# Designing a minibinder for ribosome-binding factor A

The target is bacterial ribosome-binding factor A, which helps the small ribosomal subunit mature.

Target sequence: MSVLPYKRADRVAELLKEEISRILAEEVKDPRIGMVTITRVRLTDDLRYARVYFSVMGGVQKRDQSLTGLNRAKQFIRAEIRAHTDLRYTPEVEFLYDDSLDYSERIEHLIAEIHRSKENDEA

Starting sequence of the 78-residue helical minibinder: DPYLESSYFKAGIRVYGHYKKAMELYREGADPALVRALAREILALYERLSADAANGSSREFYRRLSVALDELRAIVAQ

Backbone model:
């Protein structure tokens, strides 16, 4: 058992991450939605509002297409959550692109540039 | 361990790895402008994650991470 502070909102957020991942893989057929991964879910303490972060391969165009498809599937996704969980209220869902991989790419490029600079200086 | 499998904990571990690399490059005397840019990107990544992580099971790890990142904040201020 974890000794860390463990809020009900955190437990429900991880449940939602799993359930939304399943729904997207098994139930949603929108061709605009690419190979998305649900990366993080943040749920408000009152359990009424969820930010659902996703990643997808394929650049800005695939990101925008997937966001459009996710937004159009939102009510279906909420209905499936209601049907398959014991939540008193199904939270509102906001889909957001998880740009943390974009930051990691820029970080790696900067590291490579620094290494090239050091090689040129021979220092 | 469910704590170690948290998506926020895993993301925070990557931020910590970037921090360690940046400090290594800084100690080696790498180009100050490039090291400052690197520090800014690492701090921005931390900020993207930390608001959500502050209310979750990774809260303590992110607090400790923020303390370590003070070294990067000092680099950016130069």
């Amino acid at each position: 058992m974890s000794v860390l502070p463990y809020k009900r909102a955190d437990r429900v957020a991880e449940l939602l991450k799993e359930e939304i991942s399943r729904i997207l893989a098994e139930e949603v057929k929108d061709p605009r939605i690419g190979m998305v991964t649900i990366t993080r879910v943040r749920l408000t303490d009152d359990l009424r509002y969820a930010r659902v972060y996703f990643s997808v391969m394929g650049g800005v165009q695939k990101r925008d297409q997937s966001l459009t498809g996710l937004n159009r599937a939102k009510q279906f996704i909420r209905a499936e959550i209601r049907a398959h969980t014991d939540l008193r209220y199904t939270p509102e869902v906001e889909f957001l692109y998880d740009d943390s991989l974009d930051y990691s790419e820029r970080i790696e490029h900067l590291i490579a540039e620094i290494h090239r600079s050091k090689e040129n200086d021979e220092a | 361990d469910p704590y170690l499998e948290s998506s926020y904990f895993k993301a925070g571990i990557r931020v910590y790895g970037h921090y360690k690399k940046a400090m290594e490059l800084y100690r080696e005397g790498a180009d100050p402008a490039l090291v400052r840019a690197l520090a800014r990107e690492i701090l921005a990544l931390y900020e993207r994650l930390s608001a959500d992580a502050a209310n979750g099971s990774s809260r303590e790890f992110y607090r400790r991470l923020s303390v370590a990142l003070d070294e990067l904040r000092a680099i950016v201020a130069q």

The site includes a target helix bearing Tyr103, Ile107, Leu110, Ile111 and Ile114, which the binder's first two helices cover. It extends to a target strand carrying Arg40 and Arg42, and to another target helix carrying Asp10 and Lys17.

All structures and binding effects here are computed, not measured. Each variant is compared with the baseline, the best design so far.

## S7Q and E41Y

What happens when binder Ser7 becomes glutamine and Glu41 becomes tyrosine?

Prediction: The pair is predicted to diminish binding greatly. Ser7 originally hydrogen-bonds to the target's Thr39 backbone, and Glu41 forms a salt bridge with target Arg106. The variant cannot be placed reliably, so neither replacement can be singled out.

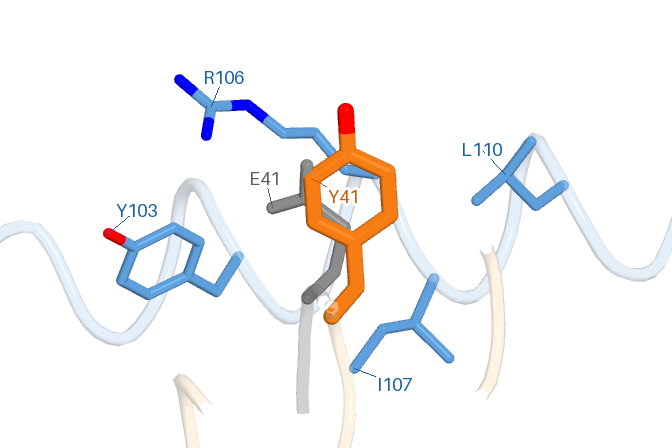
E41Y near target Tyr103, Arg106, Ile107 and Leu110, with the old side chain gray, the new one orange and target residues blue. Only one of the repeated predictions is pictured each time, with dashes for its possible hydrogen bonds; the description keeps to bonds found in a majority of the models.

## Y8F and E41R

How does the binder fare with phenylalanine at position 8 and arginine at 41?

Prediction: This variant is expected to hurt binding. Phe8 still lies against target Arg40 but lacks tyrosine's hydrogen bond to it. Arg41 touches target Ile107 and Leu110 but gives up the salt bridge to Arg106. Either lost polar contact could matter.

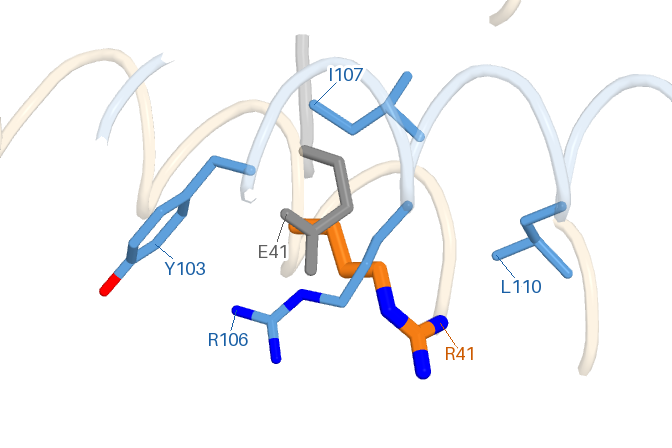
E41R beside target Tyr103, Arg106, Ile107 and Leu110.

## H18Y

What does tyrosine do in place of His18, in the binder's first helix?

Prediction: It is predicted to boost binding, and H18Y enters the baseline. Tyr18 keeps histidine's contact with target Ile107 and adds packing and a hydrogen bond with Glu108, plausibly through its longer reach. Elsewhere, binder Asp52 gains a salt bridge to target Arg51.

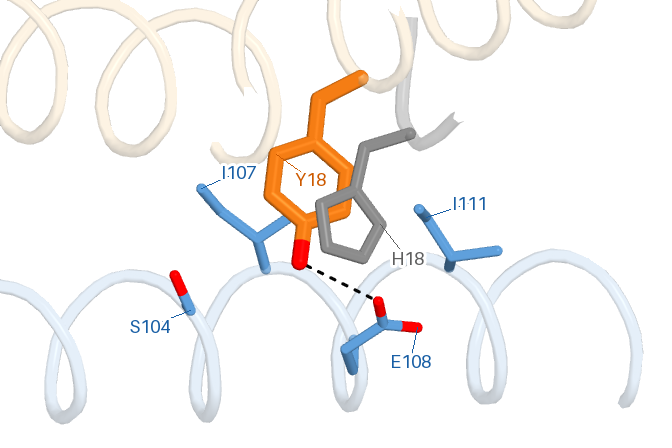
H18Y with target Ser104, Ile107, Glu108 and Ile111.

## S7N and Y8I

What follows from asparagine at binder position 7 and isoleucine at 8?

Prediction: The calculation disfavors the pair. In the current baseline, Ser7 hydrogen-bonds to target Glu14, whereas Asn7 bonds to the target's Thr39 backbone. Ile8 loses tyrosine's contacts with target Arg40 and Arg42, perhaps because a short, nonpolar side chain offers arginines little.

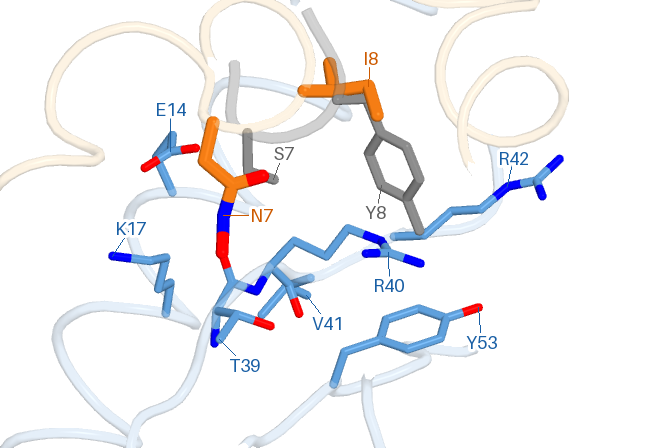
S7N and Y8I near target Glu14, Thr39, Arg40 and Arg42.

## G17R

Does it matter if Gly17, in the binder's first helix, becomes arginine?

Prediction: The predicted effect is neutral, and the baseline stands. Neither residue has a lasting target contact. A backbone hydrogen bond between binder Asp52 and target Arg42 disappears without evident cost.

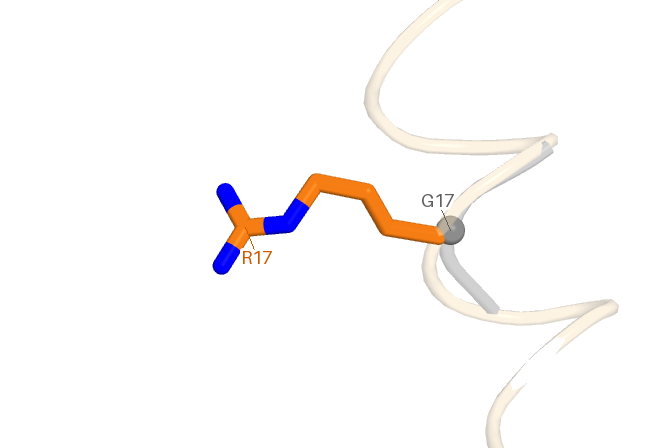
G17R, with no target residue close enough to draw.

## S58Q

What is the effect of glutamine replacing Ser58, in the binder's third helix?

Prediction: The replacement is predicted to be harmful. Ser58 has no stable target contact, and Gln58 only grazes target Arg42. The binder shifts, and its Tyr8 and Leu49 lose their hold on target Arg40, which may outweigh the contacts gained elsewhere.

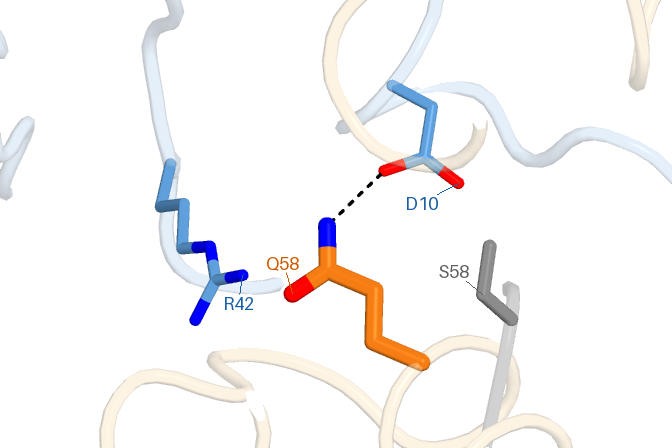
S58Q near target Asp10 and Arg42.

## F9H

What if binder Phe9 becomes histidine?

Prediction: Little change in binding is expected, so Phe9 stays. Neither ring engages the target steadily from this first-helix position.

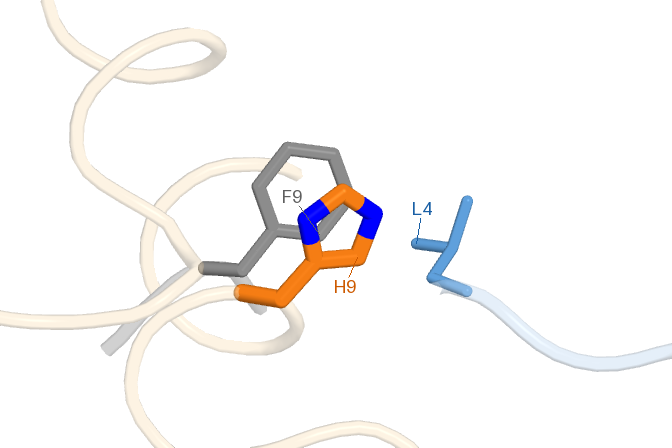
F9H with target Leu4.

## D52N

How does asparagine compare with Asp52, in the binder's second helix?

Prediction: Its predicted effect is negative. Asp52 forms salt bridges with target Arg40 and Arg51 and a hydrogen bond with Tyr53. Asn52 makes only hydrogen bonds, to target Arg40 and Arg42. Since the side chains are similar in size, the lost charge is the likely cause.

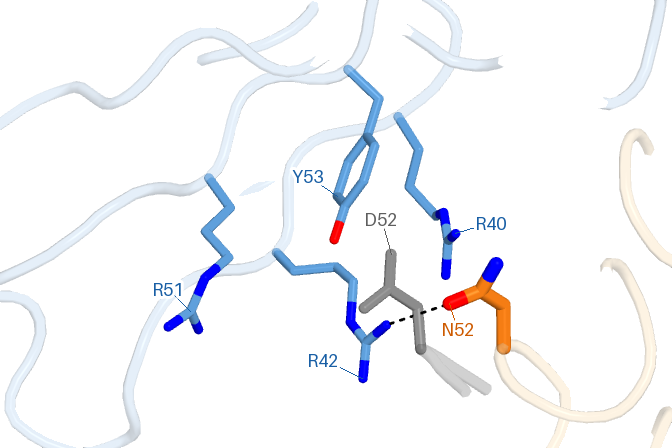
D52N among target Arg40, Arg42, Arg51 and Tyr53.

## L45P and S57N

What comes of proline at binder position 45 and asparagine at 57?

Prediction: The pair is strongly disfavored by the calculation. Leu45 rests against target Ser100, Tyr103 and Ile107, while Pro45 keeps only Tyr103. Asn57 loses serine's contact with target Asp10, and the binder shifts. Proline may distort the second helix, although its effect is not isolated.

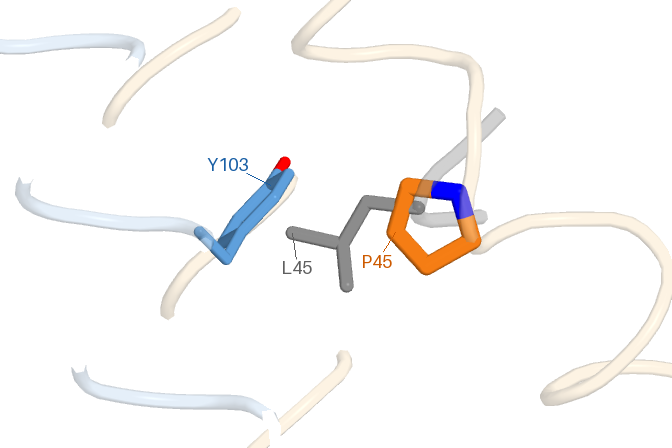
L45P near target Tyr103, with the old binder laid onto the new pose.

## S7V and Y18H

What happens if binder Ser7 becomes valine while Tyr18 returns to histidine?

Prediction: Binding is predicted to diminish sharply. Val7 loses serine's hydrogen bonds to target Glu14 and merely brushes Thr39 and Arg40. His18 retains target Ile107 but loses Glu108. Undoing H18Y probably explains part of the decline.

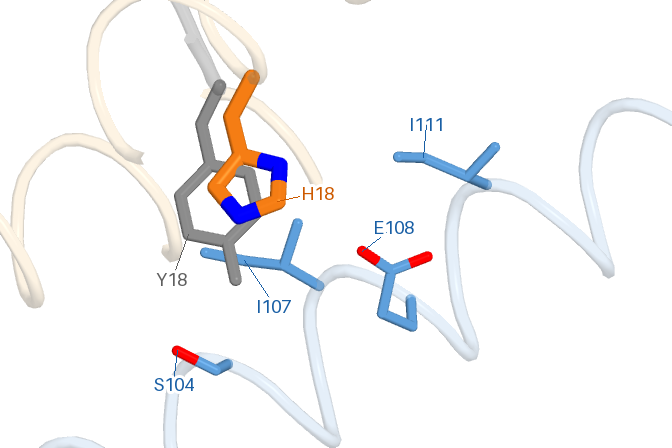
Y18H with target Ser104, Ile107, Glu108 and Ile111.

## L34F and G56A

How do phenylalanine at binder position 34 and alanine at 56 fare?

Prediction: They are expected to hurt badly. Leu34 sits against target Glu113 and Ile114, but the variant docks differently, with Phe34 on target Met35, Val36, Thr37, Met57 and Leu101. Ala56 loses glycine's faint contact with target Asp10 and Arg42. Extra bulk at either position may upset the original fit.

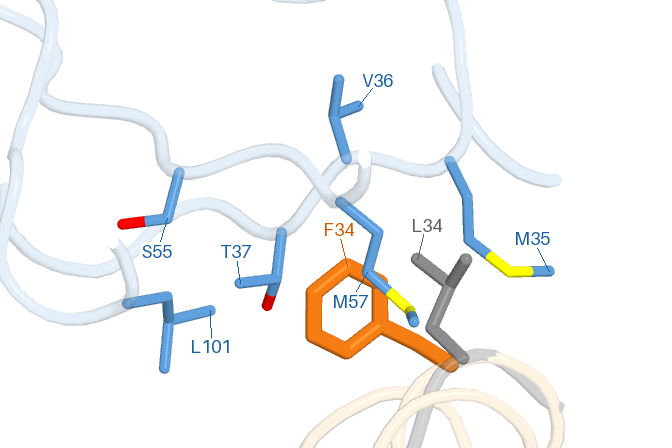
L34F near target Met35, Val36, Thr37, Met57 and Leu101, with the old binder laid onto the new pose.

## E41A and N55H

What if binder Glu41 becomes alanine and loop residue Asn55 becomes histidine?

Prediction: The pair is predicted to be harmless but no better, and is not kept. Ala41 still touches target Arg106, without the salt bridge. His55 makes a backbone hydrogen bond to target Arg42, which Asn55 scarcely reaches. The salt bridge may be dispensable, or the changes may offset each other.

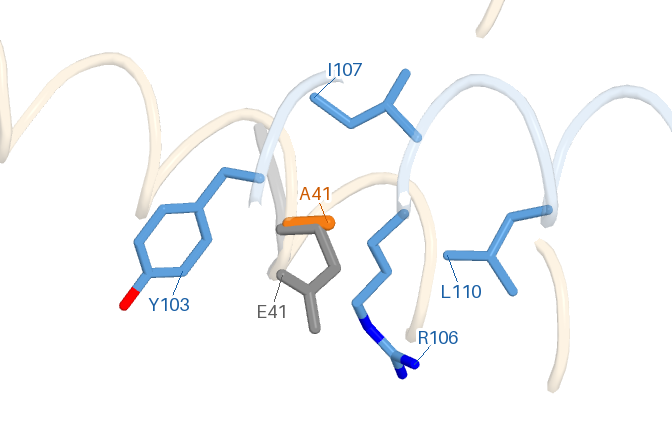
E41A beside target Tyr103, Arg106, Ile107 and Leu110.

## V67E

Does glutamate in place of binder Val67 make a difference?

Prediction: The calculation has no clear preference, and Val67 remains. This third-helix position makes no persistent target contact with either side chain.

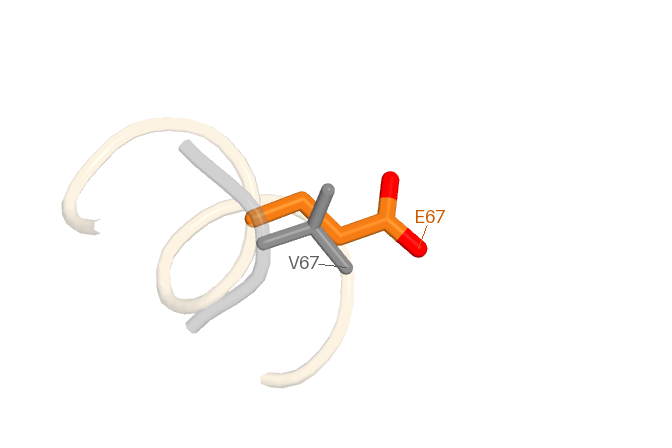
V67E, with no target residue near enough to show.

## Y8P and R48Y

What results from proline at binder position 8 and tyrosine at 48?

Prediction: The combination is predicted to be harmful. Pro8 loses tyrosine's contacts with target Arg40 and Arg42, and binder Ser7 loses a hydrogen bond to target Glu14. Tyr48 stays against target Tyr103 but trades arginine's salt bridge with Asp99 for a hydrogen bond to that residue's backbone. Either replacement could be responsible.

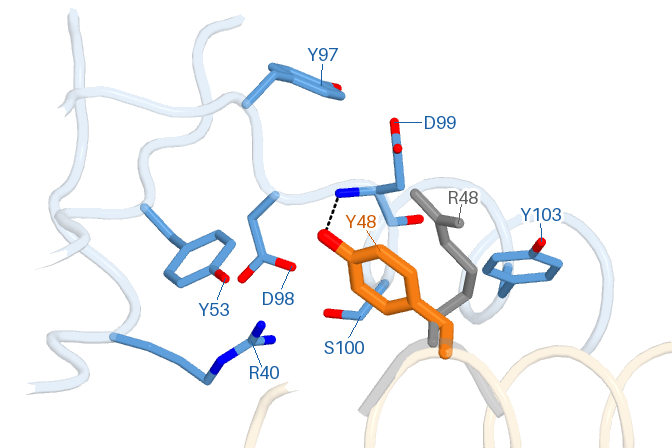
R48Y near target Asp99, Ser100 and Tyr103.

## Y8D and S58Q

What does aspartate at binder position 8 do alongside glutamine at 58?

Prediction: The pair is predicted to boost binding greatly, and both replacements join the baseline. Where Tyr8 offers packing and a hydrogen bond, Asp8 forms salt bridges with target Arg40 and Arg42. Gln58 settles against Arg42, and binder Pro2 and Tyr3 gain contacts with target Arg11 and Asp10, respectively. Binder Asp52, however, loses its salt bridges.

Because S58Q alone is disfavored, the gain appears to need Asp8, probably for its charge. Whether Gln58 helps in its company remains unresolved.

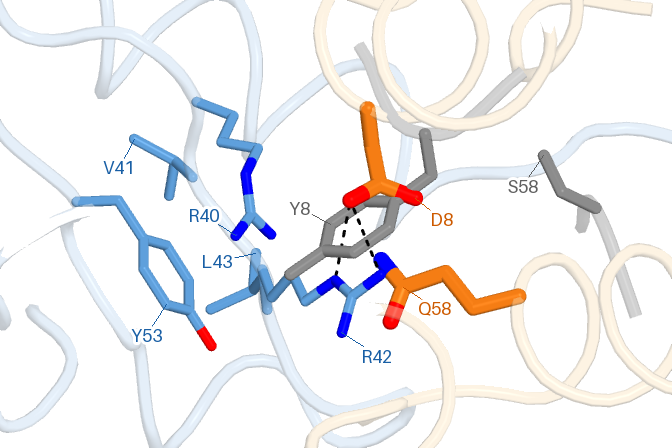
Y8D and S58Q with target Arg40, Val41, Arg42, Leu43 and Tyr53.

## S7P

How does proline fare in place of Ser7, at the start of the binder's first helix?

Prediction: It is expected to hurt. Pro7 lies against target Glu14, Lys17 and Arg40 but lacks serine's hydrogen bonds to Glu14. Proline has neither a hydroxyl nor a backbone NH to donate, which likely explains the cost.

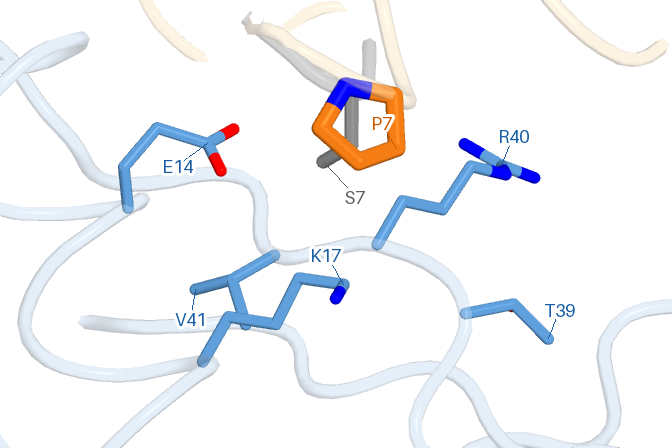
S7P near target Glu14, Lys17 and Arg40.

## L34I and L38R

What happens when binder Leu34 becomes isoleucine and Leu38 becomes arginine?

Prediction: The predicted effect is strongly negative. In the baseline, Leu34 meets target Glu113 and Ile114, while Leu38 nestles among target Ile107, Leu110, Ile111 and Ile114. No dependable arrangement emerges for the variant. Burying a charge in that hydrophobic patch is a plausible cause, but L34I may contribute.

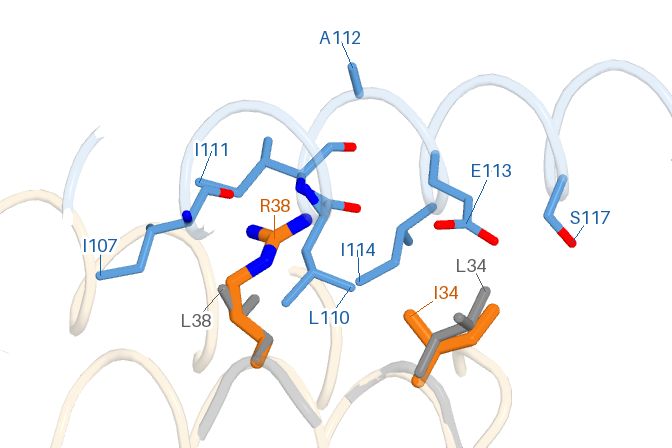
L38R and L34I near target Ile107, Leu110, Ile111 and Ile114, with the variant laid onto the earlier design's pose.

## L49F

What does phenylalanine do in place of Leu49, in the binder's second helix?

Prediction: Binding is expected to stay about the same, and leucine is retained. Both residues touch target Ser100 and make a backbone hydrogen bond to Arg42. The ring also reaches target Arg40, without apparent benefit.

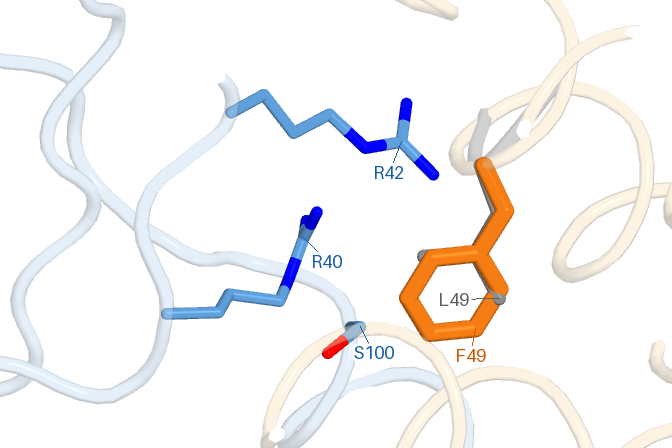
L49F with target Arg40, Arg42 and Ser100.

## E28D

What if binder Glu28 is shortened to aspartate?

Prediction: The replacement is predicted to be harmless, though it is not carried forward. Glu28 forms a salt bridge with target Lys118, which Asp28 hardly reaches. That pairing, at the edge of the site, probably contributes little.

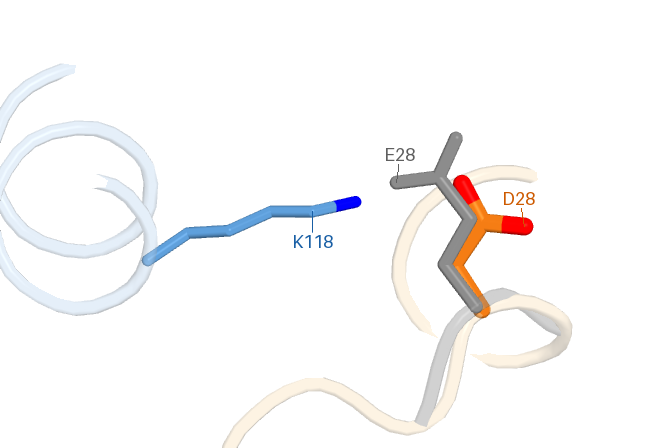
E28D beside target Lys118.

## What this target wants from a binder

The best design carries Y8D, H18Y and S58Q. It is strongly favored over the start by the calculation, and its interface is modelled with confidence.

Final sequence: DPYLESSDFKAGIRVYGYYKKAMELYREGADPALVRALAREILALYERLSADAANGSQREFYRRLSVALDELRAIVAQ

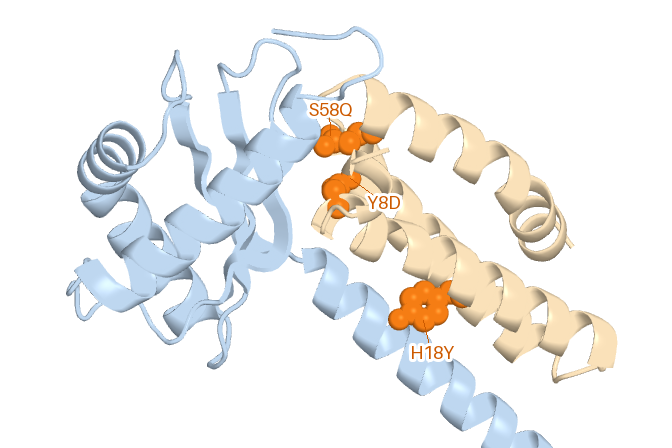
The whole final complex, with the target pale blue, the binder pale orange and the side chains changed by Y8D, H18Y and S58Q as orange spheres.

Along the target helix from Tyr103 to Ile114, the predictions favor keeping binder leucines 34, 38 and 45, although each is replaced only alongside another change. Beside them, tyrosine at binder position 18 combines packing on target Ile107 with a hydrogen bond to Glu108.

At the target's arginine-rich strands, the predictions favor acidic binder residues: Asp8, accompanied by Gln58, facing target Arg40 and Arg42, and Asp52 nearby. Binder position 7 appears to suit serine, a small hydrogen-bond donor for target Glu14.

The predictions argue against proline in the contacting helices, charge in the hydrophobic patch and neutralizing binder Asp52, as well as added bulk at binder positions 34 and 56 together. The replacements tried at binder positions 9, 17 and 67, which lack steady target contacts, bring no predicted gain.